# A nanobody against NF-kappa-B inhibitor-like protein 1

The target is NF-kappa-B inhibitor-like protein 1 from Lates.

Target sequence: AIKKRKTSLMVSNKQKRVWKYVEEGSLLKLKSYLRKHRDLDVNFSQGKRQRSPLHLACCLGDDAVLRLLLKHGTDVLQRDHKGDTALHTAANRALKHGKTGEEDREISWC

Starting nanobody, numbered sequentially rather than by an antibody scheme: QVQLVESGGGLVQAGGSLRLSCAASGSIADAIIVGWYRQAPGKQRELVAAIVITGTISYADSVKGRFTLSRDNAKNTVYLQMNSLKPEDTAVYYCNVLEGSNYWGQGTQVTVSS

Backbone model:
């Protein structure tokens, strides 16, 4: 019986690809991929912190990726494990490290 | 470089209305996200409403149908019209702009008495 456990709706291979491109800051690959998969749901959560791609982009301070995700239709109200939205995550980055480029991409705390 | 100044807070009876304004020192037309957060004593700051760069507006479930977010790009100002106010809406309300950096205003107190 279908129990709606959401196991089949967890992180798909396509969603993992989106995550990887955001994690790497691969803007052109991400743009091309989202254009090819216009219906792909990018509002998934993963990892111990239960973060979405939008949370990751804000945490990494990647403005270009952030804009791209928003144009694809991300949910700005989505919360991580602490109940924080991506904007709250961006504020925490600014307080601890200031706004920096991609060379300050400490993925471990994102 | 963007400075944000909120205004329009105050004391109001339950069922009443307030209009909050957030004046920005520079253009916010190209801001990635513009919105309002609120923080009640002892609580985490929570998102109330936001406009994303695409023009889509999102509202927290607790305020849908009662609050309306709008903006006037010519005045570099964003508004929060708050109707049918409840005591649980009591909080400091903060304007927030994400544009390269994450800018916050100083906050304006809204107190709703029963």
């Amino acid at each position: 019986a279908i129990k709606k456990r959401k196991t089949s709706l967890m992180v798909s291979n396509k969603q993992k690809r989106v995550w990887k491109y955001v994690e790497e800051g691969s803007l052109l690959k991400l743009k091309s991929y989202l254009r090819k998969h216009r219906d792909l749901d990018v509002n998934f959560s993963q990892g111990k912190r239960q973060r979405s791609p939008l949370h990751l982009a804000c945490c990494l301070g990647d403005d270009a990726v952030l804009r791209l995700l928003l144009k694809h239709g991300t949910d700005v109200l989505q919360r991580d494990h602490k109940g924080d939205t991506a904007l709250h995550t961006a504020a925490n980055r600014a307080l601890k490290h200031g706004k920096t480029g991609e060379e300050d991409r400490e993925i471990s705390w994102c | 470089q963007v400075q944000l100044v909120e205004s329009g807070g105050g004391l109001v009876q339950a069922g009443g209305s307030l209009r909050l304004s957030c004046a920005a020192s520079g253009s916010i037309a190209d801001a990635i996200i513009v919105g309002w957060y609120r923080q009640a004593p002892g609580k985490q700051r929570e998102l109330v409403a936001a406009i994303v760069i695409t023009g889509t507006i999102s509202y927290a479930d607790s305020v849908k149908g009662r609050f309306t977010l709008s903006r006037d790009n010519a005045k570099n100002t964003v508004y929060l019209q708050m109707n049918s106010l409840k005591p649980e809406d009591t909080a400091v309300y903060y304007c927030n702009v994400l544009e390269g950096s994450n800018y916050w205003g100083q906050g304006t107190q809204v107190t709703v008495s029963s």

All structures and outcomes here come from a predictive model, and none has been measured.

## The CDR loops and the target helix around R67

The first design makes the replacement I32L in CDR1, where isoleucine rests against target D63, L66 and R67. The score is essentially unchanged, and the starting sequence remains the incumbent, the best design so far. Leucine meets the same residues, suggesting that either hydrophobic shape fits here.

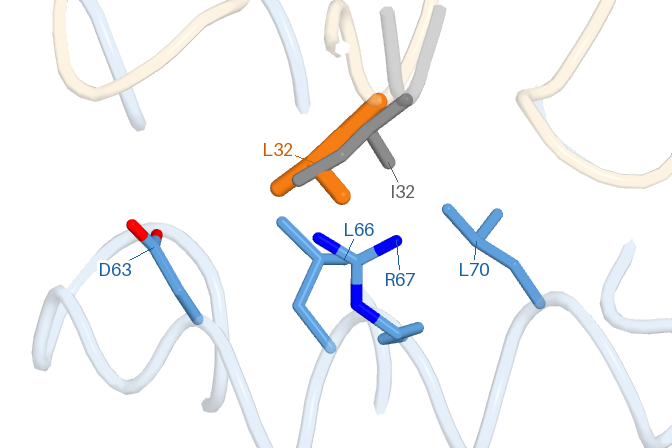
I32L beside target D63, L66, R67 and L70, with the old side chain gray, the new one orange and the target's residues blue. Throughout, dashed lines are the polar contacts of just the one model drawn; the description keeps to bonds found in a majority of the models.

S58R alters a CDR2 serine that lies against target L77. This design is less likely to bind, by the model, and is dropped. It cannot be placed reliably on the target, so no contacts show whether arginine's bulk or its charge is responsible.

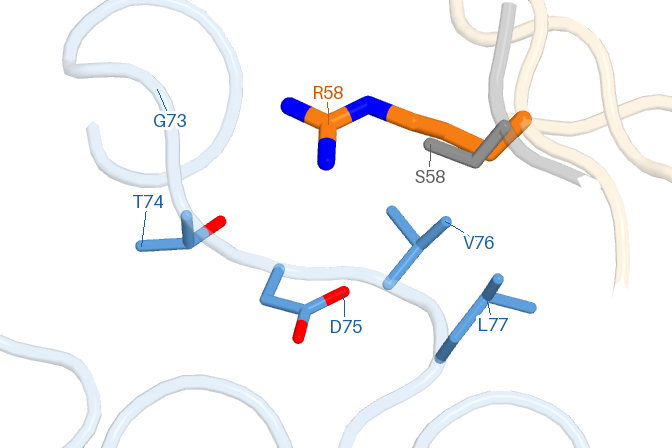
S58R with target G73, T74, D75, V76 and L77.

In CDR3, S101D replaces a serine that only grazes target K99. The calculation has no preference, and the incumbent stays. Although aspartate could in principle pair with that lysine, it finds no lasting partner.

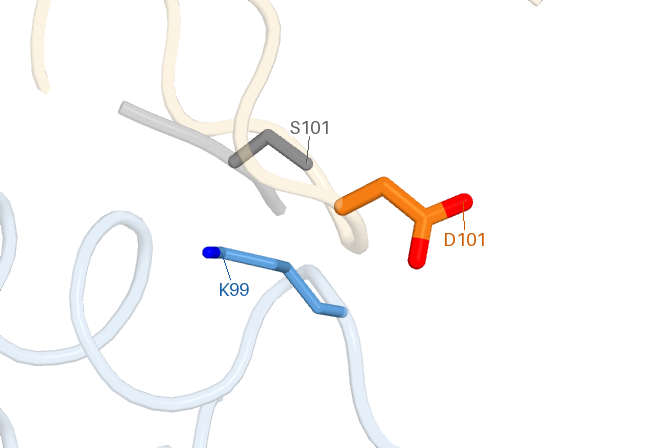
S101D with target K99.

I53F changes a CDR2 isoleucine that just reaches target R67. The design is predicted to bind more tightly and becomes the incumbent. Phenylalanine lies against target R67, L70 and K71. Its broad ring probably spans this helical face better, covering leucine and the hydrocarbon stems of arginine and lysine, which offer nonpolar surface despite their charged tips.

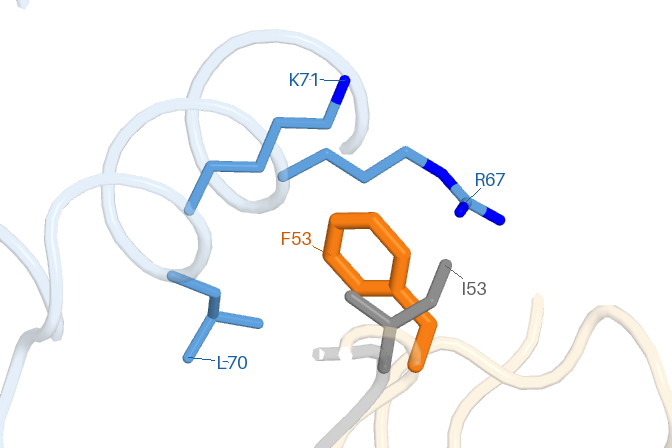
I53F with target R67, L70 and K71.

## CDR3 and the target loop around L77

With F53 in place, S101R replaces a serine that has no consistent target contact. The result is level with the incumbent and is not kept. Arginine finds no partner either. Elsewhere, binder Y37 and N102 gain hydrogen bonds to the target backbone while binder L47 and L98 lose packing contacts, shifts that may cancel out.

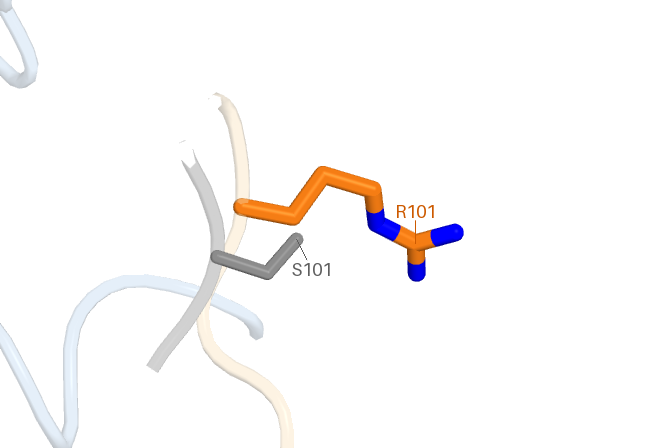
S101R, with no target residue near enough to draw.

S58Q lengthens the side chain that sits against target L77. By the model, binding is about as likely as before, so serine stays. Glutamine hydrogen-bonds to the backbone of target T74 and V76 and leans on V76, while binder Q44 gains a bond to the backbone of target K82. Such bonds may do little more than replace those made with water.

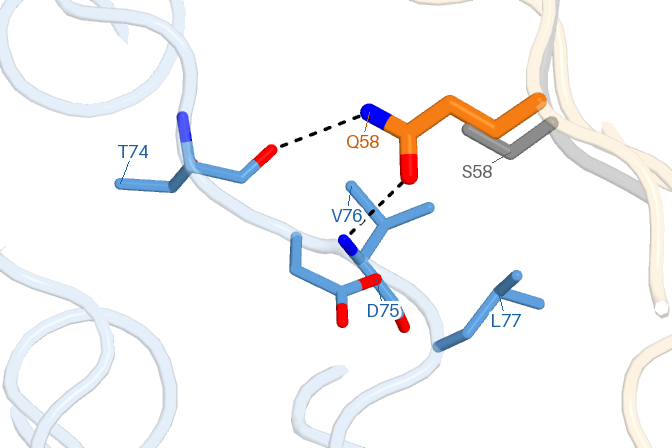
S58Q with target T74, D75, V76 and L77.

L98D+N102D changes two CDR3 residues. Binder L98 nestles against target L66 and L87, while binder N102 touches target A91 and hydrogen-bonds to the backbone of L87. The calculation strongly disfavors the pair, which is discarded. No dependable pose emerges. Burying negative charge on this nonpolar patch is probably costly, though the two replacements cannot be judged separately.

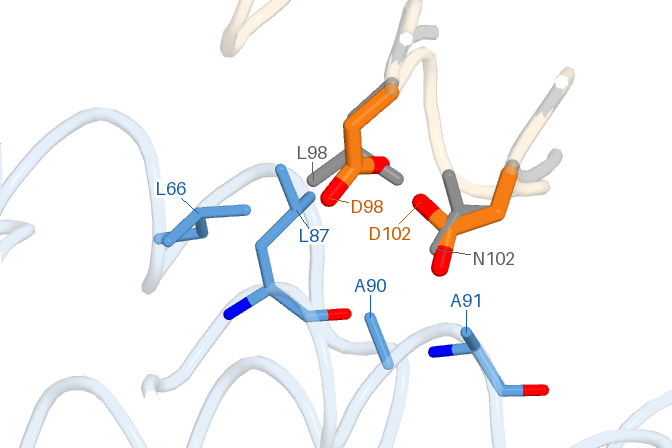
L98D+N102D laid onto the incumbent's pose, with target L66, L87, A90 and A91.

Y59I replaces a CDR2 tyrosine that brushes target L77. The design ties with the incumbent and is set aside. Isoleucine makes equally faint contact, suggesting that this position is peripheral.

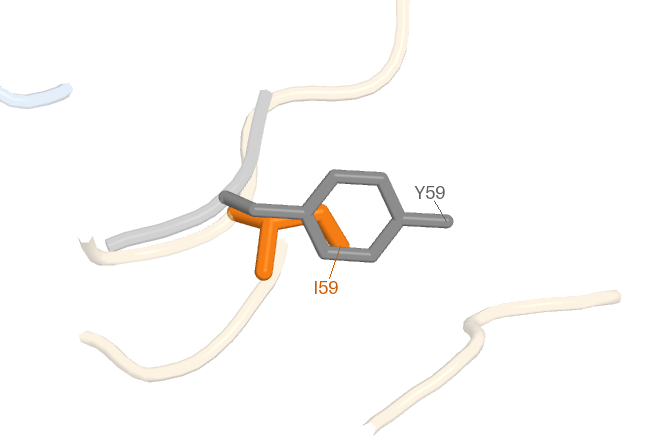
Y59I, with no target residue within drawing range.

## CDR1, CDR2 and the target patch around A90

V34I+N102A pairs a change at a CDR1 valine that has no steady target contact with removal of the asparagine that meets target L87 and A91. The design is superior by the score, and both replacements join F53 in the incumbent. Binder I34 still lacks a regular partner, but A102 fits against target A90 and A91, and binder L98 now reaches A90 too. A small nonpolar group plausibly suits these alanines, although an indirect benefit from I34 is also possible.

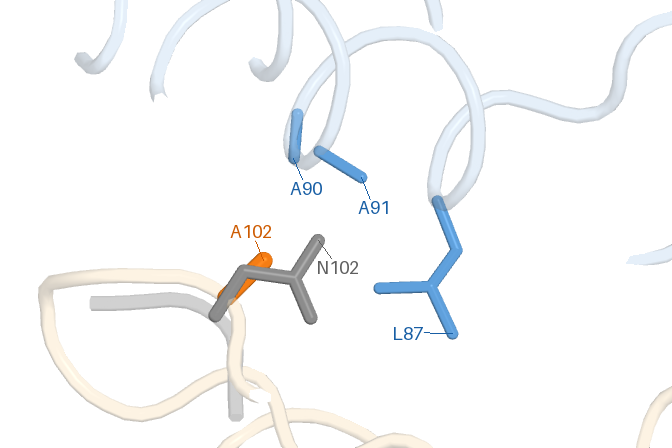
N102A with target L87, A90 and A91.

I32P+G100V replaces the isoleucine lying on target D63, L66 and R67 and a CDR3 glycine that skims D63. Predicted binding hardly moves, and neither replacement is kept. Proline retains target L66 and R67, and valine makes no persistent contact, so packing against D63 may be dispensable.

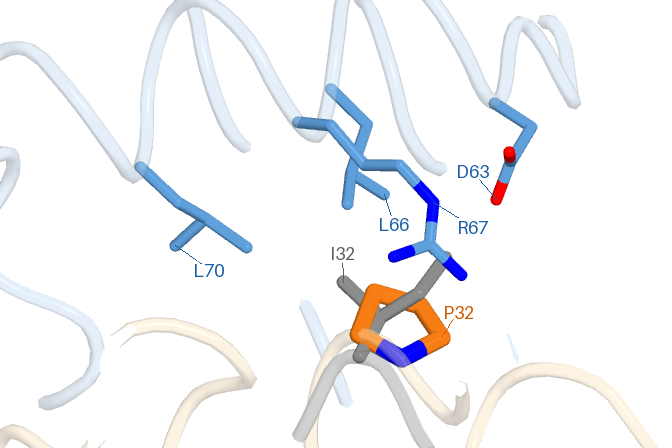
I32P with target D63, L66, R67 and L70.

S58Q is now tried on the updated incumbent, whose serine still meets target L77. The calculation is again indifferent, and serine remains. Glutamine contacts target V76 and bonds to the backbone of T74 and V76 as before, a reminder that extra hydrogen bonds need not improve a design.

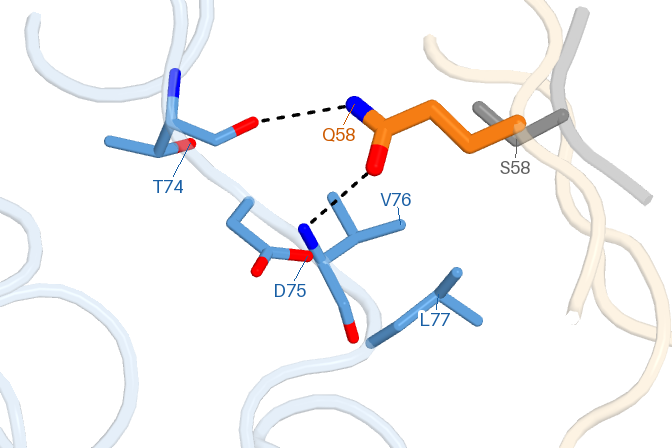
S58Q with target T74, D75, V76 and L77.

A102S adds a hydroxyl to the alanine seated against target A90 and A91. Weaker binding is predicted, so alanine stays. Serine only grazes target A94, and binder Y37 loses its contact with target H88. The polar group seems a poorer match for a surface of methyl groups.

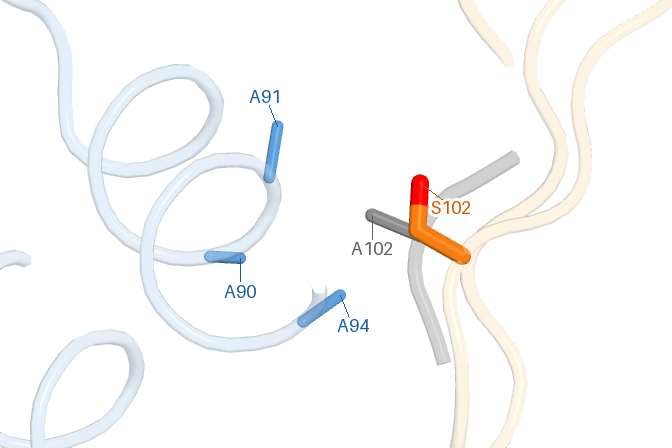
A102S with target A90, A91 and A94.

## Target L87 and the neighboring helical faces

At the base of CDR3, N96L replaces an asparagine that presses against target L87. The calculation favors this design, which becomes the incumbent. Leucine keeps the same partner, while binder I33 and V52 gain contact with target V76, and binder W104 with target L95. Exchanging an amide for a hydrocarbon of similar size probably suits L87 and may help the surrounding interface settle.

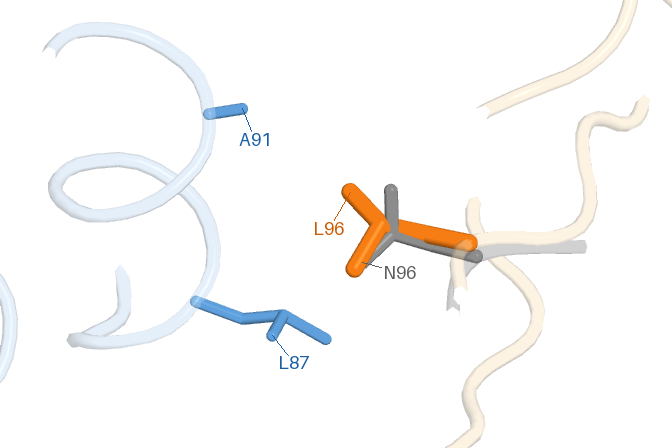
N96L with target L87 and A91.

D30E extends a CDR1 aspartate in marginal contact with target R67. It is neither superior nor inferior by the score and is not carried forward. The backbone of E30 hydrogen-bonds to R67, and binder R45 forms a salt bridge with target D84, apparently without net benefit.

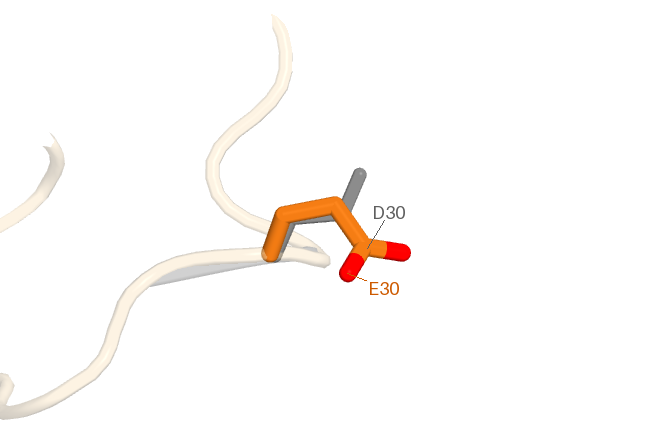
D30E, with no target residue drawn.

I32V+G35T shortens the side chain against target D63, L66 and R67 and adds one at a glycine that scarcely reaches target L87. The pair is inferior by the score and is dropped. Valine keeps L66 and R67, threonine still only brushes L87, and binder I33 and V52 lose target V76. Since the proline design gives up D63 without penalty, crowding by threonine is a plausible cause, but neither replacement is tested alone.

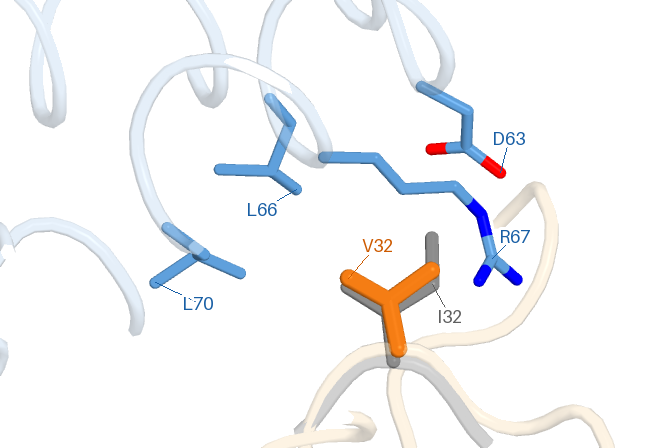
I32V with target D63, L66, R67 and L70.

L98Q puts an amide in place of the leucine that bridges target L66, L87 and A90. By the model, this design is less likely to bind, and leucine is retained. Glutamine keeps L66 and hydrogen-bonds to target D63, and binder I33 picks up L66 too. These gains apparently fail to repay the lost packing against L87 and A90.

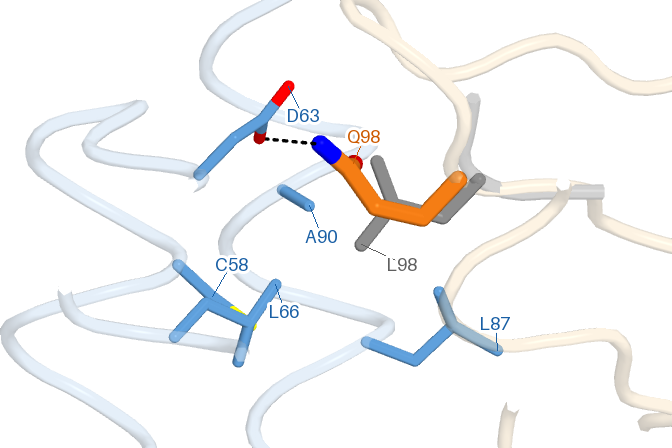
L98Q with target C58, D63, L66, L87 and A90.

A102S returns on the incumbent carrying L96, where the alanine only lightly touches target A90, A91 and A94. The calculation disfavors it again, and the incumbent stands. Serine hydrogen-bonds to the backbone of A90, but binder W104 loses target A91. Both serine designs thus cost an aromatic contact elsewhere, suggesting that the hydroxyl disturbs the fit.

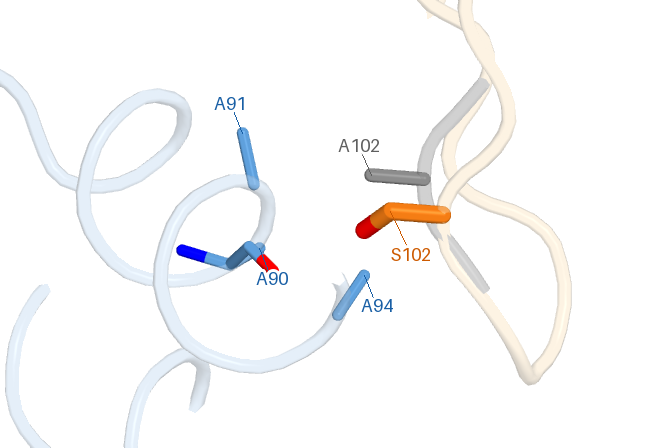
A102S with target A90, A91 and A94.

## The whole interface

The best design overall carries V34I+I53F+N96L+N102A. It is far superior to the starting nanobody by the score, and its interface is predicted with confidence.

Final sequence: QVQLVESGGGLVQAGGSLRLSCAASGSIADAIIIGWYRQAPGKQRELVAAIVFTGTISYADSVKGRFTLSRDNAKNTVYLQMNSLKPEDTAVYYCLVLEGSAYWGQGTQVTVSS

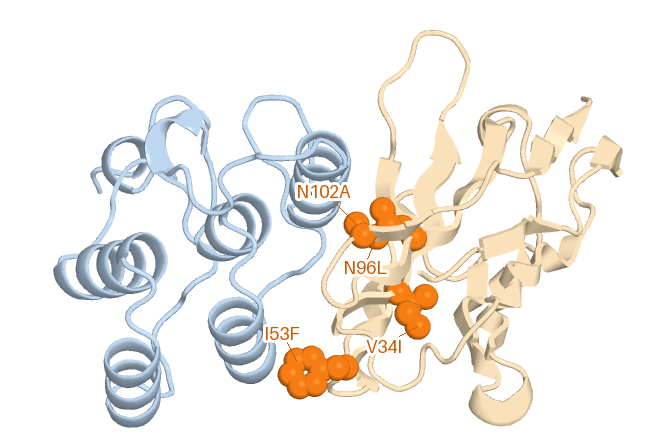
The final complex, with the target pale blue, the binder pale orange and side chains that differ from the start as orange spheres.

The predictions favor a binder that covers this target's hydrophobic surfaces with well-fitted nonpolar side chains. On the target helix from D63 to K71, that means an aromatic ring at binder position 53, supported by I32, I33, V52 and T54. Around target L87 and A90, it means leucines at binder positions 96 and 98, with alanine preferred to serine at 102. The binder's framework also contributes: W104 covers target A91 and L95, L47 meets target L77 and T85, and Q44 bonds to the backbone of target K82.

In the binder, the calculation disfavors glutamine at 98, paired aspartates at 98 and 102, arginine at 58 and the combination I32V+G35T. It is indifferent to the replacements tried at 30, 59 and 101. Against this target, the predictions reward better nonpolar packing and argue against trading it for a hydrogen bond.